# Reading a minibinder interface on a CopG family protein

The target is a CopG family ribbon-helix-helix protein from Thermodesulfobacteriota. The site lies mainly on its β-strands, which offer both a backbone edge and a face of mixed polar and nonpolar side chains, with loops on either side.

Target sequence: MQQFKKIETNRTMAKQKTEKVHRISISLPESLTVELDQMVIDGGYQNRSQAVAHMIRNNLDDYYGGKGSQIMAGTVTLVYDESKPNLRQKLVEIKRQYIDTVISSLNVLLENNHSLEVLQVQGPVKTLNTIVKEIRACKGVESCKIALTSTIMPPIHIKEGVNNG

Starting minibinder, 64 residues: SRERFGMDEPVVFDVSGLRGSSSEYKRAQLRSLAAAMRAAASTLTEEAYERVMRQIDEQIRAAQ

The binder pairs a short strand with target S105 and N107 and lays its first helix across the sheet, near target V118 and Q120. Its N-terminal loop runs alongside target L109 to E111. Throughout, positions up to 64 refer to the binder and higher ones to the target.

All structures and binding outcomes here are computer predictions, not measurements. Each candidate makes one swap in the working design, meaning the best design so far, and is judged against it.

## The first helix, the strand and their adjoining loops

Problem: Binder L33 faces the target's sheet from the first helix. What does L33F do?

Solution: L33F gives a large predicted gain and becomes the working design. Leucine rests against target V118 alone, whereas phenylalanine also reaches S104, S105, L106 and Q120. Farther along the helix, binder T43 picks up target L116. The likely explanation is that the broad, flat ring covers space over neighbouring strands that leucine leaves unfilled.

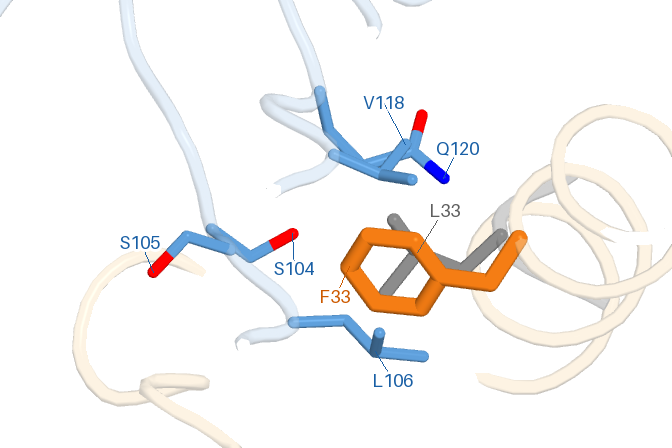
Binder swap L33F, with the old side chain in gray, the new one in orange, and target S104, S105, L106, V118 and Q120 in blue. The close-ups each come from a single predicted structure, whose polar contacts are dashed; some don't hold up in repeat predictions, and the text doesn't count them.

Problem: Binder L18 sits in the loop after the strand. How does the polar swap L18Q fare?

Solution: The result of L18Q is a large predicted loss, so leucine stays. L18 lies against target I103 and S104, while glutamine finds no lasting partner. A new contact between binder D8 and target E111 does not compensate. An amide is costly to remove from water without hydrogen bonds in return, so the loop probably loses a nonpolar anchor.

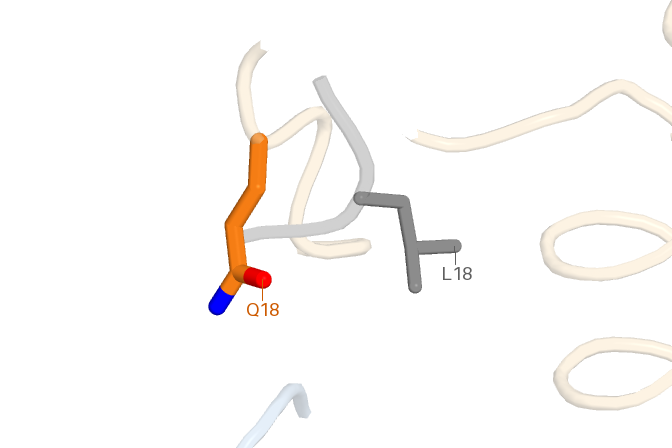
Binder swap L18Q, with the old binder overlaid on the new pose and no target residue near enough to draw.

Problem: What happens when D14P puts proline into the binder's strand?

Solution: D14P brings a large predicted loss and is dropped. The aspartate's backbone hydrogen-bonds to the backbone of target S105. Proline touches S104 and S105 but lacks that bond, and binder G17 and L18 both let go of target I103. Proline has no backbone NH to donate and restricts the chain's shape, so it plausibly disrupts both the strand pairing and the loop that follows.

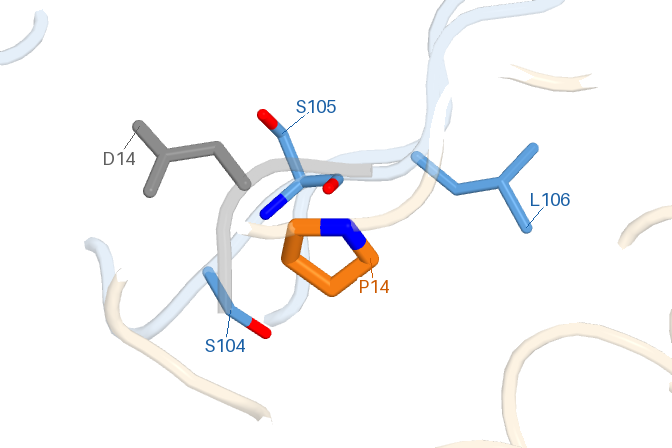
Binder swap D14P beside target S104, S105 and L106.

Problem: Binder A36 lies about one helical turn from F33. What comes of removing its methyl group with A36G?

Solution: A predicted loss follows from A36G, and alanine is kept. A36 nestles against target T75 and V118. Glycine trades those contacts for a backbone hydrogen bond to target T77, while contacts around the end of the helix rearrange. The methyl probably fills a small space usefully, and glycine's flexibility may also make the helix less stable.

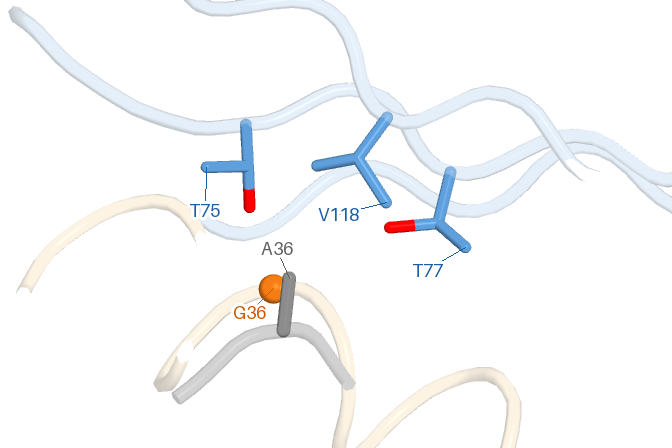
Binder swap A36G with target T75, T77 and V118.

Problem: Just past the strand, binder G17 has no side chain. What if G17I gives it a branched, nonpolar one?

Solution: G17I comes out as a predicted loss, leaving glycine in place. G17 shares a backbone hydrogen bond with target I103. Isoleucine touches target S104 instead, and neighbouring binder L18 loses its hold on both I103 and S104. Glycine may allow a loop shape that a bulky residue cannot easily adopt.

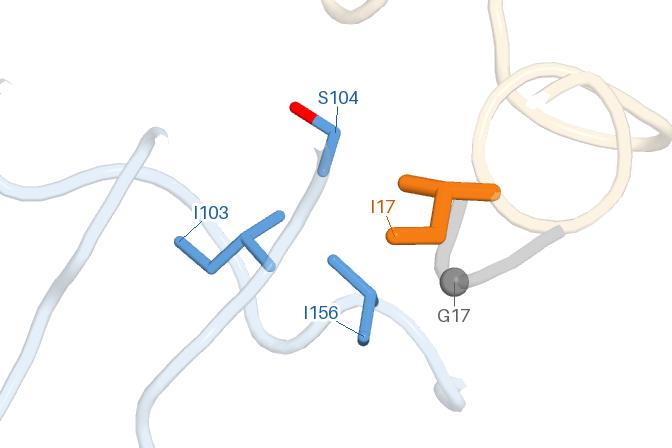
Binder swap G17I with target I103, S104 and I156.

Problem: Binder L44 lies in the loop after the first helix. Which way does L44Y move the prediction?

Solution: L44Y produces a large predicted loss and is set aside. Leucine only grazes target L110 and L116, and tyrosine settles against L116. Elsewhere, binder T43 gains target V79, while G17 and L18 lose their contacts with target I103. The local contacts do not explain so large a loss, though the bigger ring may disturb how the binder folds or sits.

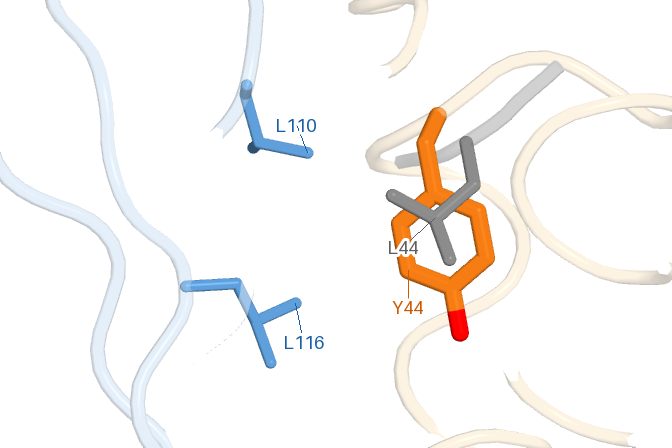
Binder swap L44Y near target L110 and L116.

Problem: Back on the first helix, what does a larger side chain do in A36L?

Solution: For A36L the predicted loss is large, and alanine remains. A36 fits against target T75 and V118, but the leucine candidate cannot be placed reliably on the target, so its contacts are uncertain. Taken with A36G, this suggests a close approach between helix and sheet, with room for a methyl group and little more.

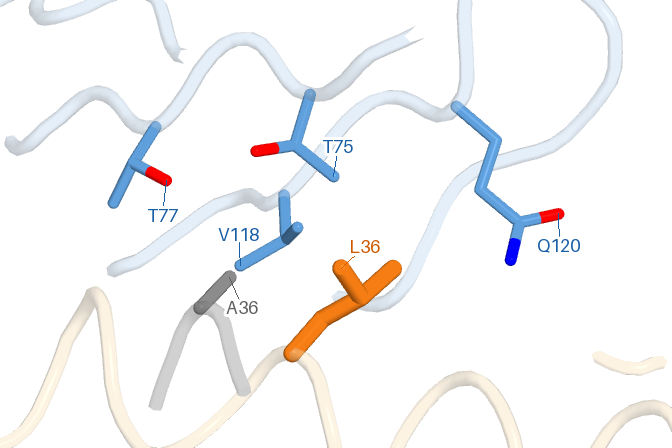
Binder swap A36L with target T75, T77, V118 and Q120.

## The loops on either side of the strand

Problem: In the binder's N-terminal loop, F5I exchanges one nonpolar side chain for another. What follows?

Solution: F5I leads to a large predicted loss, so phenylalanine is retained. The ring touches target L110, E111 and H114, and isoleucine keeps L110 and E111 but misses H114. The binder also shifts on the target, losing the hydrogen bond from its G6 backbone to target E111, along with the contacts of E9 with target L109 and L18 with target I103. Isoleucine is shorter and branches next to the backbone, so it may lack the reach or shape to secure this loop.

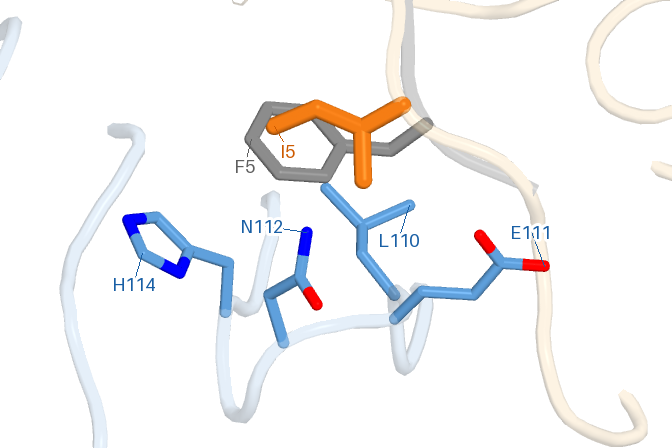
Binder swap F5I with target L110, E111, N112 and H114.

Problem: On the other side of the strand, how does the binder respond to an aromatic ring in G17Y?

Solution: G17Y is a large predicted loss, and the working design keeps glycine. Tyrosine lies against target I103 and S104, but the backbone hydrogen bond to I103 disappears, as does binder L18's contact with that residue. New contacts elsewhere, including a hydrogen bond from binder Y25 to the backbone of target P154, do not make up for it. Both replacements of G17 disturb L18, which supports the idea that glycine helps position the loop.

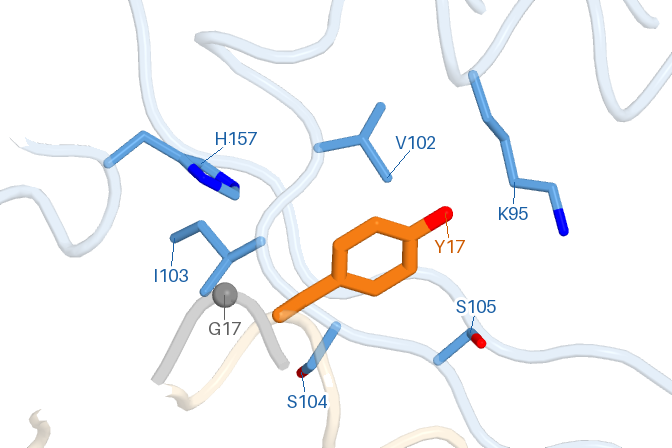
Binder swap G17Y with target K95, V102, I103, S104, S105 and H157.

Problem: Binder D8 carries a negative charge in the N-terminal loop. What is the effect of D8L?

Solution: D8L earns a predicted gain and joins F33 in the working design. Aspartate's link to the target is a backbone hydrogen bond with L109. Leucine preserves it and adds packing against target L109, L110 and E111, while binder L44 settles onto L110. The added nonpolar contact probably helps, as may removing a negative charge near target E111, but this swap cannot separate the two effects.

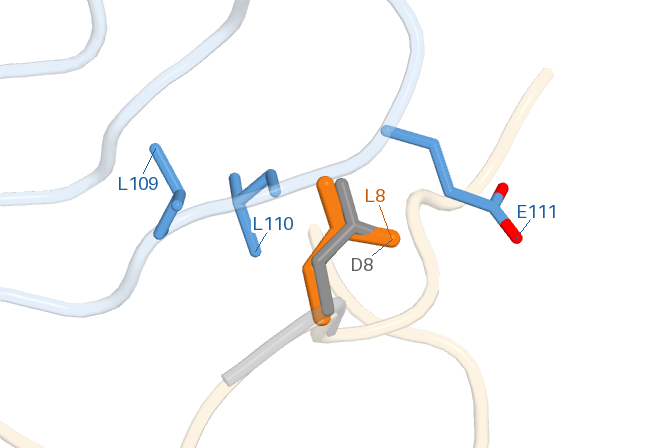
Binder swap D8L alongside target L109, L110 and E111.

## The early turns of the first helix

Problem: Binder Y25 faces a proline-containing loop of the target. Where does Y25E leave the design?

Solution: Y25E results in a predicted loss and is not carried forward. Both side chains touch target P154, and binder Q29 even gains a hydrogen bond to target S104, so the contacts alone do not account for the outcome. Aromatic rings often stack well on proline, and a flexible, charged glutamate may cover it less effectively.

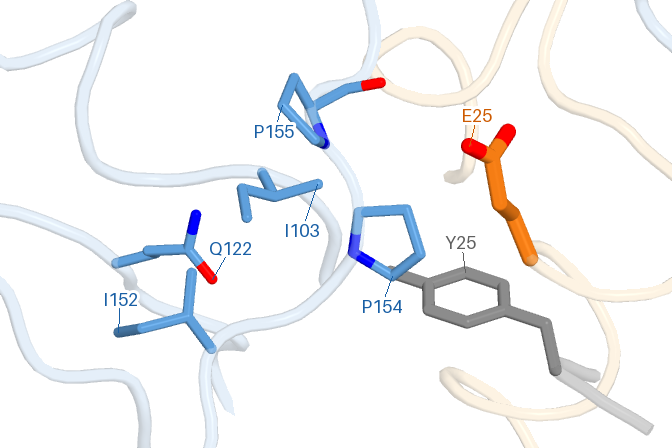
Binder swap Y25E with target I103, Q122, I152, P154 and P155.

Problem: One turn along, Q29V replaces a long polar side chain with a short nonpolar one. How does this candidate compare?

Solution: Q29V delivers a predicted gain, so the working design now carries L8, V29 and F33. Q29 leans on target Q120 and hydrogen-bonds to it through its own backbone. Valine keeps only the packing, while binder Y25 takes up a hydrogen bond to Q120 and A36 loses touch with target T75. A compact side chain may let the helix sit more favorably, although this exchange of contacts does not establish the cause.

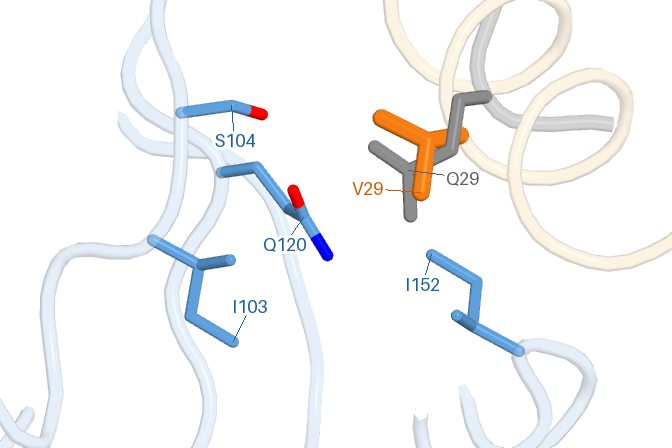
Binder swap Q29V with target I103, S104, Q120 and I152.

## Along the binder's N-terminal segment

Problem: What happens when F5M replaces the binder's loop phenylalanine with a long, flexible side chain?

Solution: F5M leaves the prediction about level, and F5 stays. In the current working design the ring touches target L110, N112 and H114, and methionine retains L110 and H114. Elsewhere, binder S32 replaces Y25 as a hydrogen-bond partner of target Q120. Set beside F5I, this suggests that nonpolar reach toward H114 matters more than aromaticity.

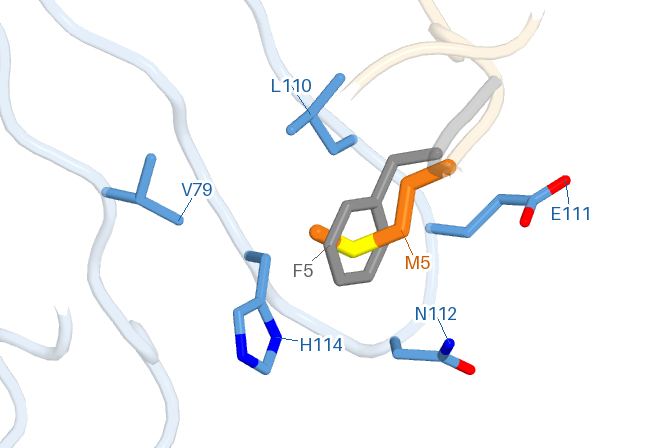
Binder swap F5M with target V79, L110, E111, N112 and H114.

Problem: In the binder's strand, V12T exchanges a methyl for a hydroxyl. What does that do?

Solution: Predicted binding is essentially unchanged by V12T, so valine is kept. Either residue pairs its backbone with that of target N107. Both are β-branched and suit strands, and because the contact runs through the backbone, the change in polarity probably matters little.

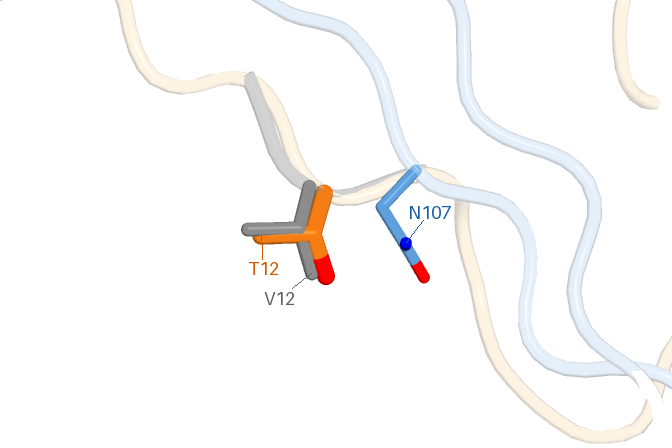
Binder swap V12T opposite target N107.

Problem: L8I moves the branch point of the binder's side chain toward the backbone. How does it fare?

Solution: L8I shows no clear predicted gain or loss, and leucine remains. Isoleucine makes the same backbone hydrogen bond with target L109 and the same contacts with L109, L110 and E111. This position seems to reward a nonpolar side chain without distinguishing between these two shapes.

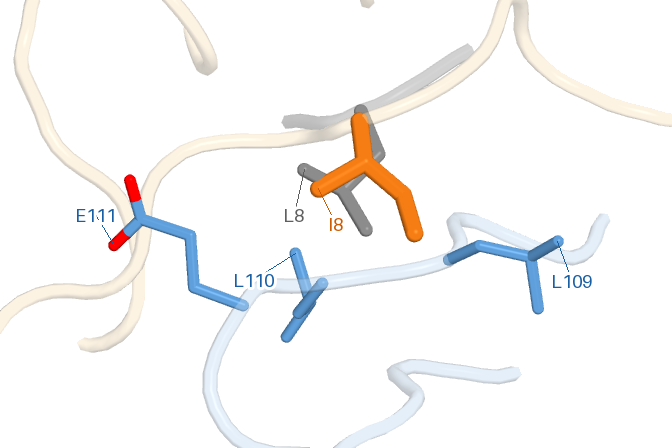
Binder swap L8I alongside target L109, L110 and E111.

Problem: L18V keeps the binder's loop residue nonpolar and makes it shorter. What is the outcome?

Solution: With L18V comes a predicted loss, so leucine holds its place. L18 rests on target S104, whereas valine only brushes I103 and I156. Binder G17 regains its backbone bond to target I103 and A36 its contact with T75, while Y25 loses its hydrogen bond to target Q120. Together with L18Q, this suggests that the position needs both length and nonpolar character.

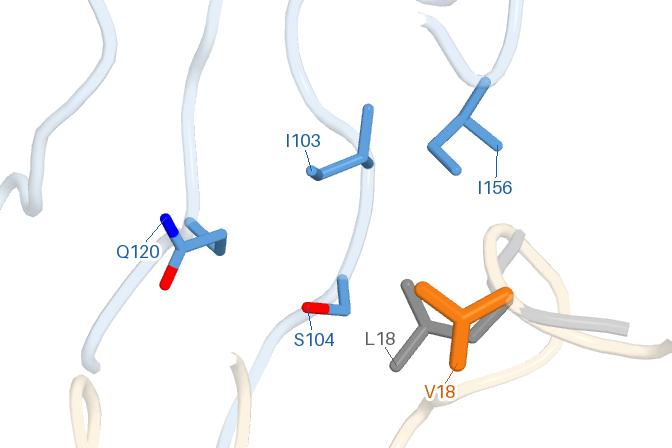
Binder swap L18V with target I103, S104, Q120 and I156.

## The whole interface

The best design overall combines L33F, D8L and Q29V. It shows a large predicted gain over the start, and its interface is modelled with confidence.

Final sequence: SRERFGMLEPVVFDVSGLRGSSSEYKRAVLRSFAAAMRAAASTLTEEAYERVMRQIDEQIRAAQ

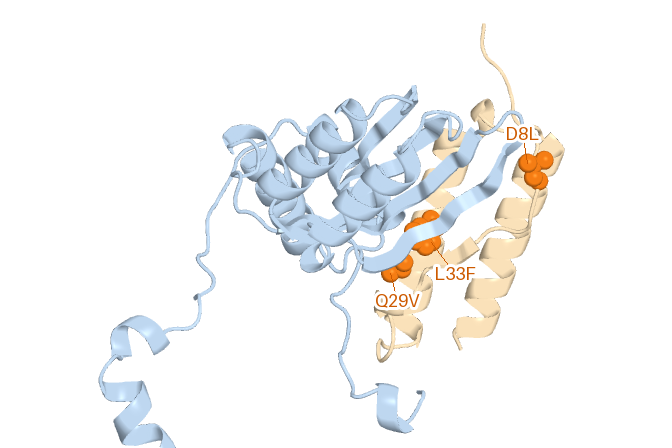
The final complex, with the target in pale blue, the binder in pale orange, and the changed binder side chains L8, V29 and F33 as orange spheres.

The predictions favor a binder that follows the target's exposed backbone and covers the adjoining sheet with well-sized nonpolar groups. Binder G6, L8, V12 and D14 make backbone hydrogen bonds with target E111, L109, N107 and S105, respectively. Valine and threonine serve about equally at position 12.

On the first helix, the predictions favor phenylalanine at 33 over target L106 and V118, alanine at 36, compact valine at 29 beside target Q120, and tyrosine at 25 against target P154. Binder M7, V11, F13, M37, V52 and I56 also cover target L106, V108 and L116, though no swap tests them.

In the loops, the favored choices are phenylalanine or methionine at 5 to reach target H114, leucine or isoleucine at 8, glycine at 17, and leucine at 18 and 44. The predictions argue against isoleucine at 5, proline at 14, bulk at 17, glutamine or valine at 18, glutamate at 25, glycine or leucine at 36, and tyrosine at 44.